The target was a barstar domain-containing protein from Streptosporangiaceae; barstar itself is known as the inhibitor of the ribonuclease barnase.

Target sequence: MRGWPVLSRGMFERGPLTAYEEMLRAVTPHRVDGTAVTTSAEAMTAIAEALSFPERFGHNLDALYDCLTDLSWLPPGEHVLVWSEPSVLSGADRPAYDAIRTVLSDAVSDGTPQEAFLSVLLLTD

The site was a mostly helical, acidic surface, and the binder was a nanobody.

Starting sequence: QVQLQESGGGLVQAGGSLRLSCAASGSSISRYALGWYRQAPGKEREFVAGILRFGSTKYADSVKGRFTISRDNAKNTVYLQMNSLKPEDTAVYYCAVSLNRRVAFTIDREEAYNYWGQGTQVTVSS

Co-folded model of the target and the binder:
């Protein structure tokens, strides 16, 4: 059984769902269904809904980063954003995908494990 | 520790344009918010424009549509393009950088900025 490591910060992973099924049962998953996500705005809305962002979320990359590194409205501990079918966005609008991926990666790196913190899993299947 | 050096100020007639530059040294600015402030004689220093880490911008109402802030992270530089200049734009212009985290709602607050340039004079004649 592959264990999710005890973290000093969140993890950013890519892989098939089958590699992560056991781990996902042990953490708090927050799912983005990427099948209908073809724009930056749709991606930000889906992420905001998945992580229950406050109403004040401004739907821009800087506001996204601020919320992803805050997460104070969620219980302490690891929160895993699980994005299925991310290739839909990367196929429809590669620059939007790259920009959002950069914000996600930076937010994972900048998280504070003593509070609620972000990990990201991009599903390849 | 960041050092900021403004350039591009000068004398210009009303309706003209200037482009201010602010070169940073000591550290990369790519992860930080940047701003421009100005101070006219006898007035408080006031916010002009700001740009956040991922590109969001804010402008004072008095300059919206005339001024554009931009950044070039590869050159470690922030710019202020000033068009349709008015005599009321006459001031010393300061560049500033914020090292603070999560500044999306505080970009226009002077307290958010940690390091400031020396200023460059812009004078707009009638």
């Amino acid at each position: 059984m592959r264990g999710w490591p005890v973290l000093s910060r969140g993890m950013f992973e890519r892989g098939p769902l089958t590699a992560y099924e056991e781990m996902l049962r042990a953490v708090t998953p927050h799912r983005v269904d990427g099948t209908a996500v073809t724009t930056s705005a749709e991606a930000m809305t889906a992420i905001a809904e998945a992580l229950s962002f406050p109403e004040r979320f401004g739907h821009n990359l800087d506001a996204l980063y601020d919320c992803l590194t805050d997460l104070s409205w969620l219980p302490p501990g690891e929160h895993v954003l699980v994005w299925s079918e991310p290739s839909v966005l990367s196929g429809a609008d590669r620059p939007a995908y790259d920009a959002i991926r950069t914000v996600l990666s930076d937010a994972v790196s900048d998280g504070t494990p003593q509070e609620a913190f972000l990990s990201v899993l991009l599903l390849t299947d | 520790q960041v050092q900021l050096q403004e350039s591009g100020g000068g004398l210009v007639q009303a309706g003209g344009s200037l482009r201010l530059s602010c070169a940073a040294s000591g550290s990369s600015i790519s992860r930080y918010a940047l701003g421009w402030y100005r101070q006219a004689p006898g007035k408080e220093r006031e916010f002009v424009a700001g740009i956040l880490r991922f590109g969001s911008t804010k402008y004072a109402d008095s300059v919206k549509g005339r001024f554009t802030i931009s950044r070039d992270n590869a050159k470690n530089t922030v710019y202020l393009q000033m068009n349709s200049l008015k005599p009321e734009d006459t001031a010393v212009y300061y560049c500033a950088v914020s090292l603070n985290r999560r500044v999306a709602f505080t970009i226009d607050r002077e307290e958010a900025y940690n390091y400031w340039g020396q200023g460059t004079q812009v004078t707009v004649s009638s």

Residues are numbered sequentially along each chain, not by an antibody scheme. The binder's CDR2 loop lay against target Leu61, Asp62, Tyr65, Val103 and Asp106, its CDR3 met target Asp66, Thr69 and Asp70, and all three CDRs reached target Asp110. Structures and outcomes alike were computed, with each verdict coming from a predicted interface and not from an experiment.

## Round 1

Leu52Val+Phe54Val changed two CDR2 residues of the binder: Leu52 had rested on target Asp62, and Phe54 on target Leu61, Asp62, Tyr65, Val103 and Asp106. The modelled interface deteriorated sharply, so the starting design remained the current lead. No reliable pose emerged. Valine was probably too short to replace the ring, though either substitution could have been responsible.

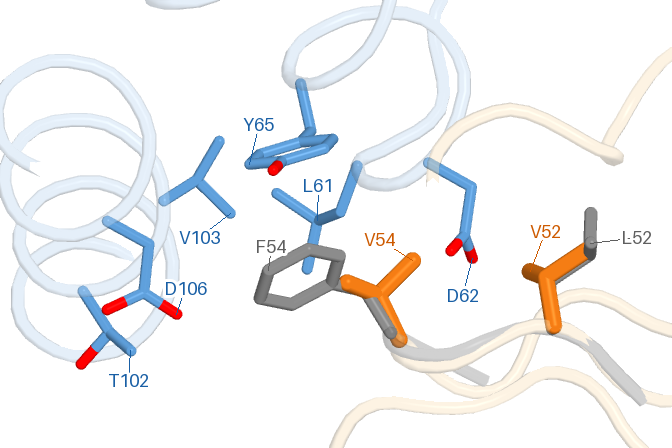
Leu52Val+Phe54Val laid onto the earlier pose near target Asp62, Tyr65 and Asp106, with old side chains gray, new ones orange and target residues blue. Here and below, any dashes link polar atoms that lie close in one sampled model; the text counts only contacts that most of the models share.

## Round 2

In Leu52Thr+Arg101Tyr, the binder exchanged the leucine on target Asp62 and a CDR3 arginine that hydrogen-bonded to the backbone of target Asp110. A large deterioration followed, and the pair was dropped. The binder could not be placed with confidence, leaving no contacts to explain why.

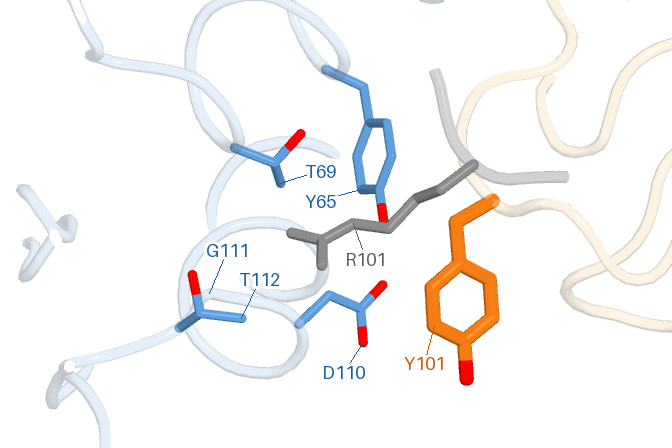
Arg101Tyr beside target Tyr65, Thr69 and Asp110.

## Round 3

Phe54Tyr+Gly55Leu altered the binder's ring beside target Tyr65 and Asp106, and a glycine whose backbone bonded to target Asp62. The modelled interface improved, making this the current lead. Binder Tyr54 kept most of the ring's packing and added a hydrogen bond to target Asp106, while Leu55 preserved the backbone bond. Pairing a hydroxyl with a carboxylate plausibly helped, although the leucine may also have contributed.

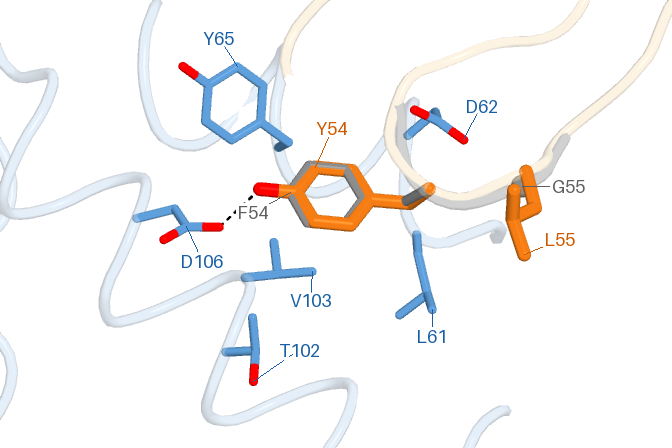
Phe54Tyr+Gly55Leu among target Leu61, Asp62, Tyr65 and Asp106.

## Round 4

Tyr54Phe+Val103Leu removed the hydroxyl bonded to target Asp106 and enlarged the binder's own Val103, a CDR3 residue whose backbone bonded to target Asp66. The modelled interface deteriorated, and the current lead stood. Binder Leu103 kept its backbone bond, but Phe54 could only pack against target Asp106. This supported a role for the hydroxyl without isolating it.

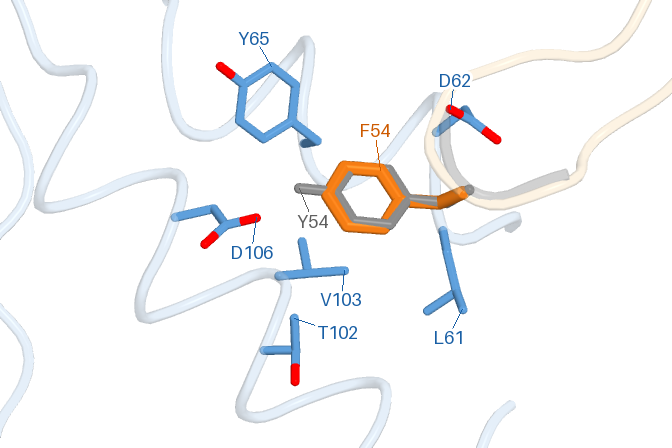
Tyr54Phe near target Tyr65, Val103 and Asp106.

## Round 5

Leu52Gly removed the binder side chain that leaned on target Asp62. This improved the modelled interface and was carried forward. The glycine hardly reached the target, but CDR3 gained contacts: binder Arg101 packed against target Tyr65, binder Ala104 met target Ala63, and binder Arg102 formed a salt bridge with target Asp70. Although hydrogen bonds to target Asn60 and Thr69 were lost, extra room or flexibility may have let the loops settle better.

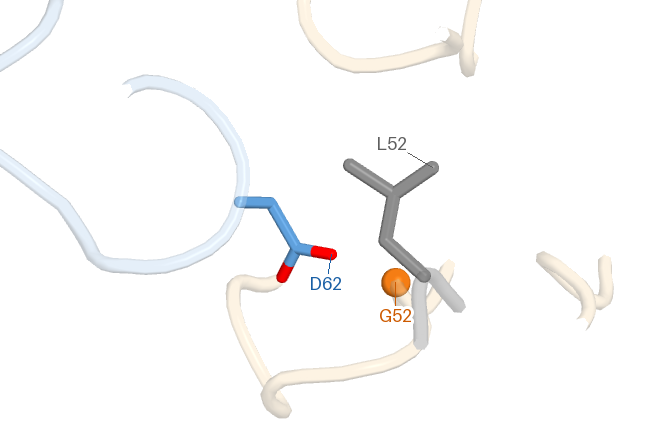
Leu52Gly next to target Asp62.

## Round 6

Tyr54Gly took away the binder ring that lay against target Leu61, Tyr65 and Val103 and bonded to Asp106. The modelled interface deteriorated greatly, so tyrosine stayed. No dependable pose was found. As a lone substitution, this pointed directly to the side chain, which probably anchored CDR2.

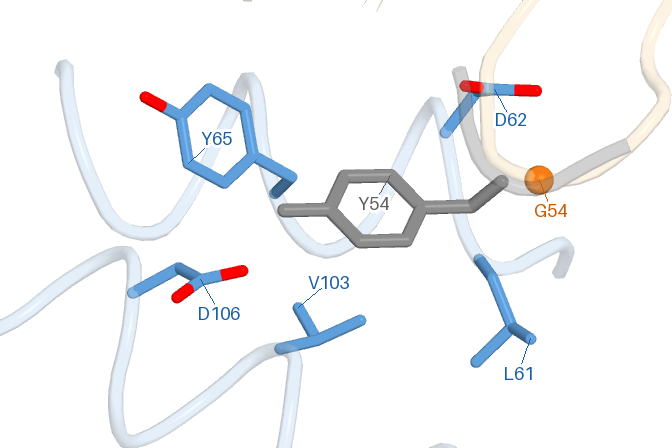
Tyr54Gly with target Leu61, Tyr65, Val103 and Asp106.

## Round 7

Ser56Tyr+Arg102His involved two loops. In CDR2, binder Ser56 had touched target Asn60 and hydrogen-bonded to Asp62; in CDR3, Arg102 had contacted target Asp66, the Thr69 backbone and Asp70. The modelled interface improved, and the pair joined the current lead. Binder Tyr56 packed against the same neighbors without serine's side-chain bond, while His102 hydrogen-bonded to target Thr69 and gave up the Asp70 salt bridge. Better-fitting rings may have outweighed those losses, but the contacts did not settle it.

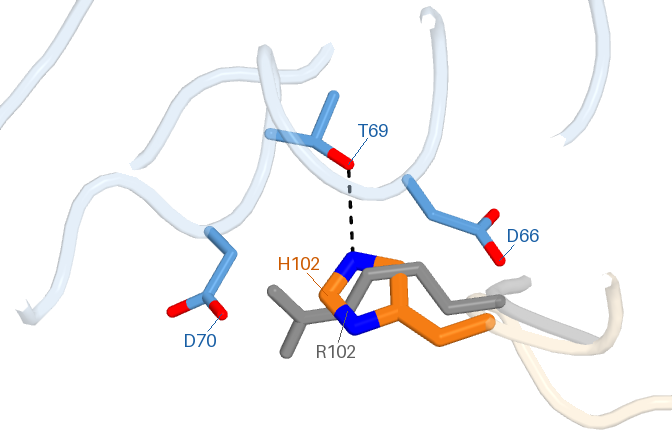
Arg102His facing target Asp66, Thr69 and Asp70.

## Round 8

Arg53Asn+Tyr56Leu lay within CDR2. Binder Arg53 had formed salt bridges with target Asp106 and Asp110 and a hydrogen bond with Tyr65, while binder Tyr56 covered target Asn60 and Asp62. The modelled interface deteriorated severely, and neither was kept. Binder Leu56 made similar contacts, but Asn53 retained only a backbone bond to target Asp62. Losing a long, positive side chain beside two carboxylates was the likelier cause.

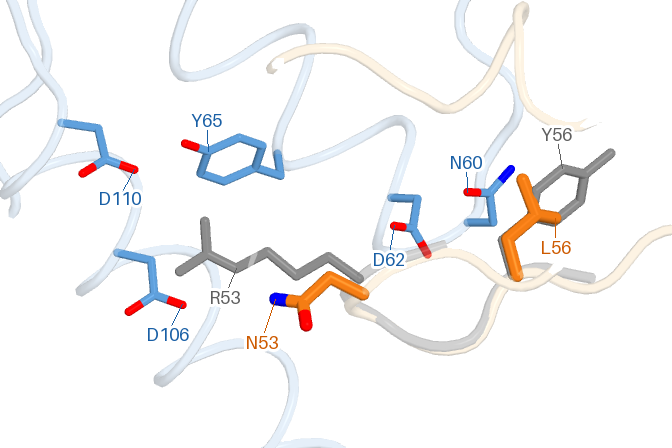
Arg53Asn+Tyr56Leu near target Asn60, Asp62, Asp106 and Asp110.

## Round 9

Tyr54Trp+Arg101Lys replaced the binder tyrosine bonded to target Asp106 and the arginine resting on target Tyr65. The current lead held, as the modelled interface deteriorated markedly. Binder Trp54 kept the packing but lacked the Asp106 bond, and Lys101 shifted to target Thr69 and Asp110. A larger ring perhaps could not stand in for the hydroxyl, though lysine may have shared the cost.

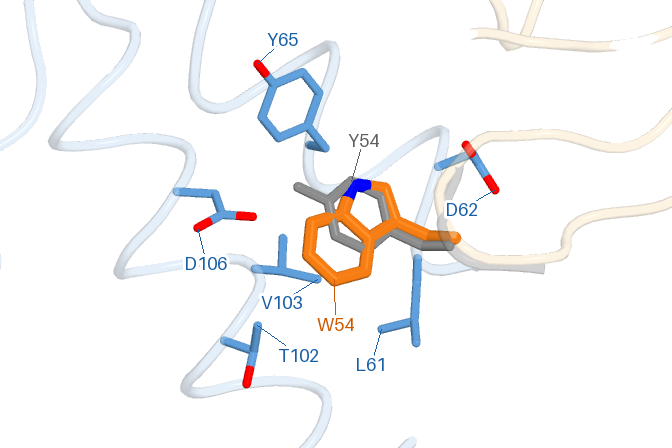
Tyr54Trp among target Leu61, Tyr65, Val103 and Asp106.

## Round 10

Tyr54Thr+Tyr56His exchanged two CDR2 tyrosines, one against target Tyr65 and Asp106, the other against target Asn60 and Asp62. The deterioration was large, and the variant was set aside. Its placement was too uncertain to read contacts, but threonine presumably lacked the reach and surface of tyrosine despite having a hydroxyl.

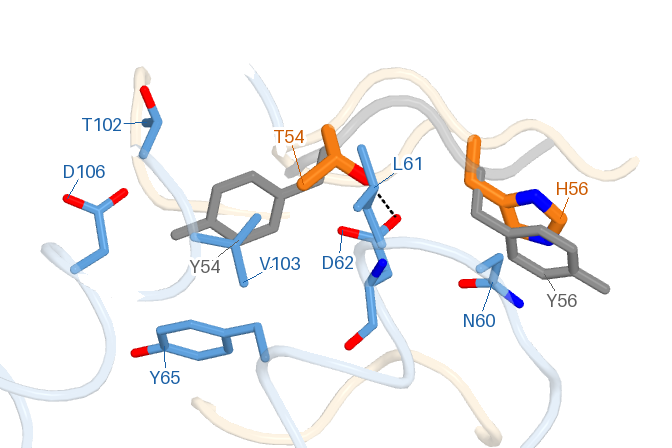
Tyr54Thr+Tyr56His beside target Asn60, Asp62, Tyr65 and Asp106.

## Round 11

Arg53His+His102Tyr changed the binder arginine bridging target Asp106 and Asp110 and the histidine bonded to target Thr69. The modelled interface deteriorated steeply, leaving the current lead in place. Binder His53 made neither salt bridge, and Tyr102 touched only target Asp70. Short and usually neutral, histidine seemed a poor substitute for Arg53, although both positions lost polar contacts.

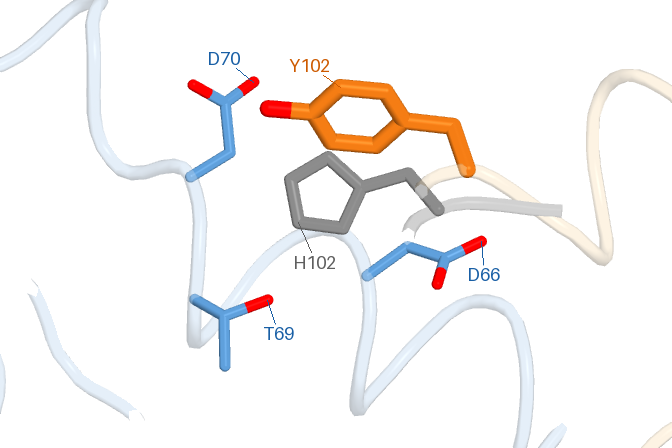
His102Tyr with target Asp66, Thr69 and Asp70.

## Round 12

Tyr56Arg+Phe105Ser replaced the binder ring on target Asn60 and Asp62 and a CDR3 ring on target Arg56. Together they made the modelled interface deteriorate and were discarded. The new arginine kept the tyrosine's contacts, whereas binder Ser105 merely grazed target Asp66. Lost packing against the target's arginine may have been the cost.

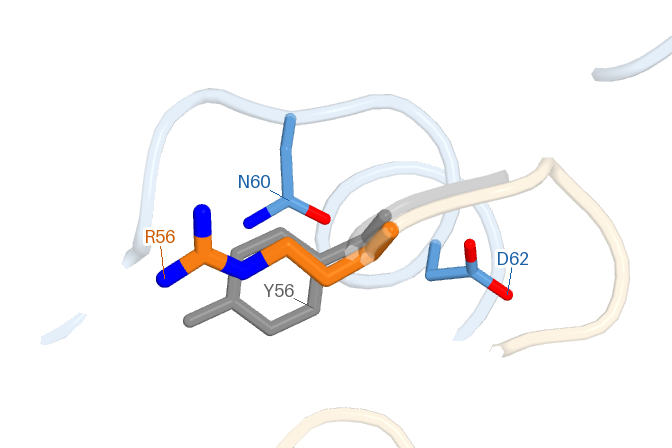
Tyr56Arg next to target Asn60 and Asp62.

## Round 13

His102Tyr+Phe105Tyr put tyrosines where the binder had bonded to target Thr69 and leaned on target Arg56. The modelled interface deteriorated, so the current lead was retained. Binder Tyr102 packed against target Asp66 and Asp70 without the Thr69 bond, and Tyr105 found no consistent partner. Either loss could have mattered.

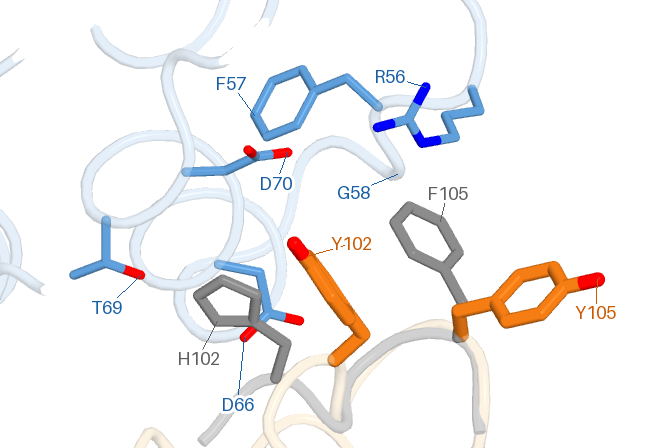
His102Tyr+Phe105Tyr near target Arg56, Asp66, Thr69 and Asp70.

## Round 14

Gly52Ser+Val103Ser altered the binder glycine that skimmed target Asp62 and the valine whose backbone bonded to target Asp66. With a severe deterioration of the modelled interface, neither advanced. No trustworthy pose remained to show why; the serines may have disturbed the shape of either loop.

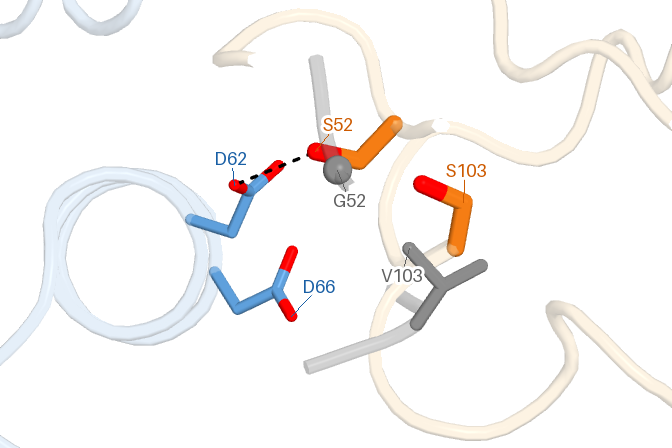
Gly52Ser+Val103Ser beside target Asp62 and Asp66.

## Round 15

Tyr54Ile+Leu55His changed the binder ring spanning target Leu61, Tyr65, Val103 and Asp106, and its neighbor, backbone-bonded to target Asp62. The modelled interface deteriorated heavily, and both were dropped. Binder Ile54 reached only target Leu61 and Asp62, and binder Arg53 lost its bridge to target Asp110. New contacts between binder His55 and target Leu61 apparently could not offset the missing ring.

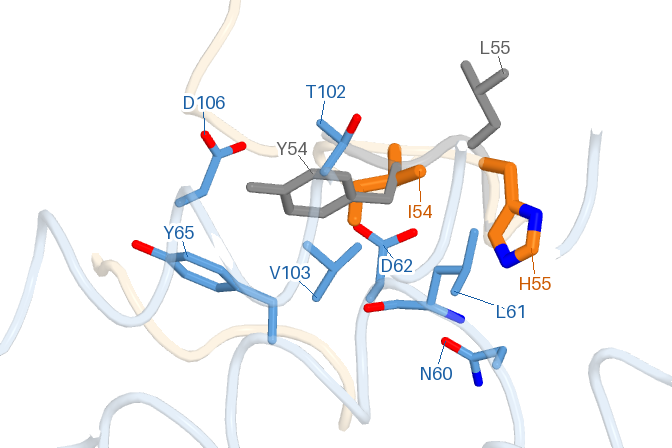
Tyr54Ile+Leu55His among target Leu61, Asp62, Tyr65 and Asp106.

## Round 16

Arg53Lys+Leu55Val swapped the binder arginine that engaged target Tyr65, Asp106 and Asp110, and the leucine backbone-bonded to target Asp62. The modelled interface deteriorated, and the current lead stayed. Both backbone bonds to Asp62 survived, but binder Lys53 lay against target Tyr65 without salt bridges. Charge alone seemed insufficient, perhaps because arginine's broad guanidinium group can serve several partners, though valine's effect was not separated.

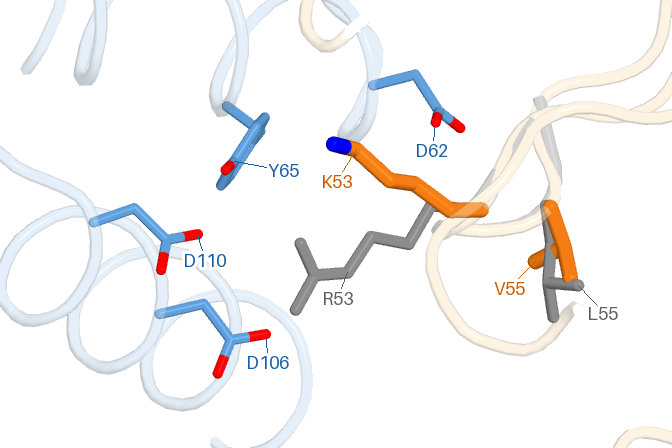
Arg53Lys+Leu55Val facing target Asp62, Tyr65, Asp106 and Asp110.

## Round 17

Gly52His+Ala104His enlarged the binder glycine near target Asp62 and the CDR3 alanine that touched target Ala63 and backbone-bonded to Asp66. The modelled interface deteriorated drastically, and the pair was not kept. The variant had no well-defined pose; crowding at either position was a plausible reason.

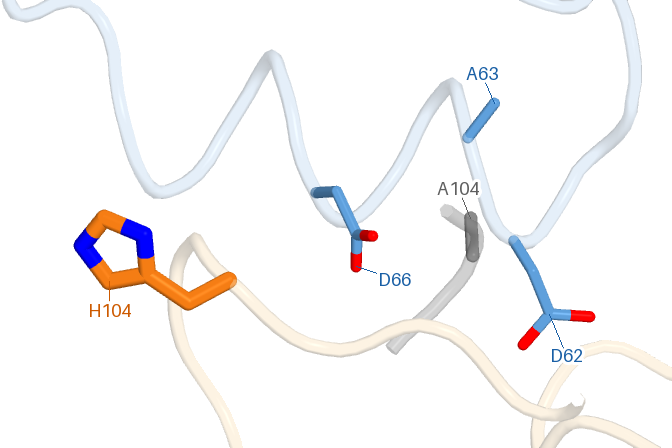
Ala104His laid onto the earlier pose near target Asp62, Ala63 and Asp66.

## The resulting design

The best design came from round 7 and carried Leu52Gly+Phe54Tyr+Gly55Leu+Ser56Tyr+Arg102His. Its modelled interface was confidently predicted and greatly improved over the start.

Final sequence: QVQLQESGGGLVQAGGSLRLSCAASGSSISRYALGWYRQAPGKEREFVAGIGRYLYTKYADSVKGRFTISRDNAKNTVYLQMNSLKPEDTAVYYCAVSLNRHVAFTIDREEAYNYWGQGTQVTVSS

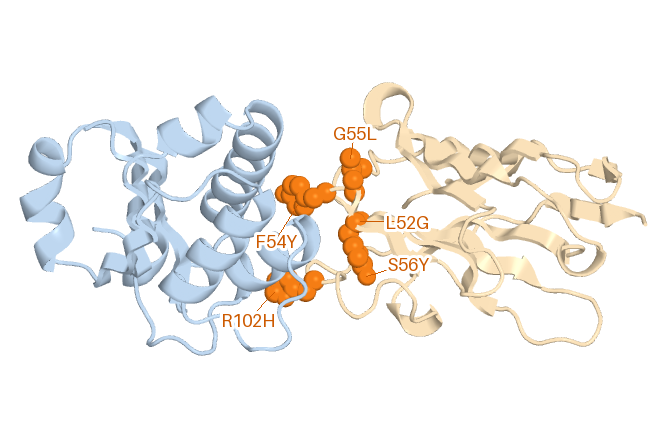
The final complex, with the target pale blue, the binder pale orange and side chains that differ from the start as orange spheres.

The predictions favored a CDR2 whose backbone at positions 53 to 56 hydrogen-bonded to target Asp62. Within it, they favored arginine at 53 to bridge target Asp106 and Asp110, and tyrosine at 54 to cover target Leu61, Tyr65 and Val103 while bonding to Asp106. Glycine at binder position 52 was the only gain shown in isolation; Leu55, Tyr56 and His102 each arrived with a partner.

In CDR3, the favored design held target Asp66 through the backbone of binder Val103 and Ala104, with a histidine at 102 bonding to target Thr69 and a phenylalanine at 105 against target Arg56. Binder Arg31 in CDR1, never varied, added a salt bridge to target Asp110. Mostly on the evidence of paired substitutions, the predictions argued against replacing binder Arg53, even with lysine, giving up the ring or hydroxyl of Tyr54, or adding bulk at positions 52 and 104.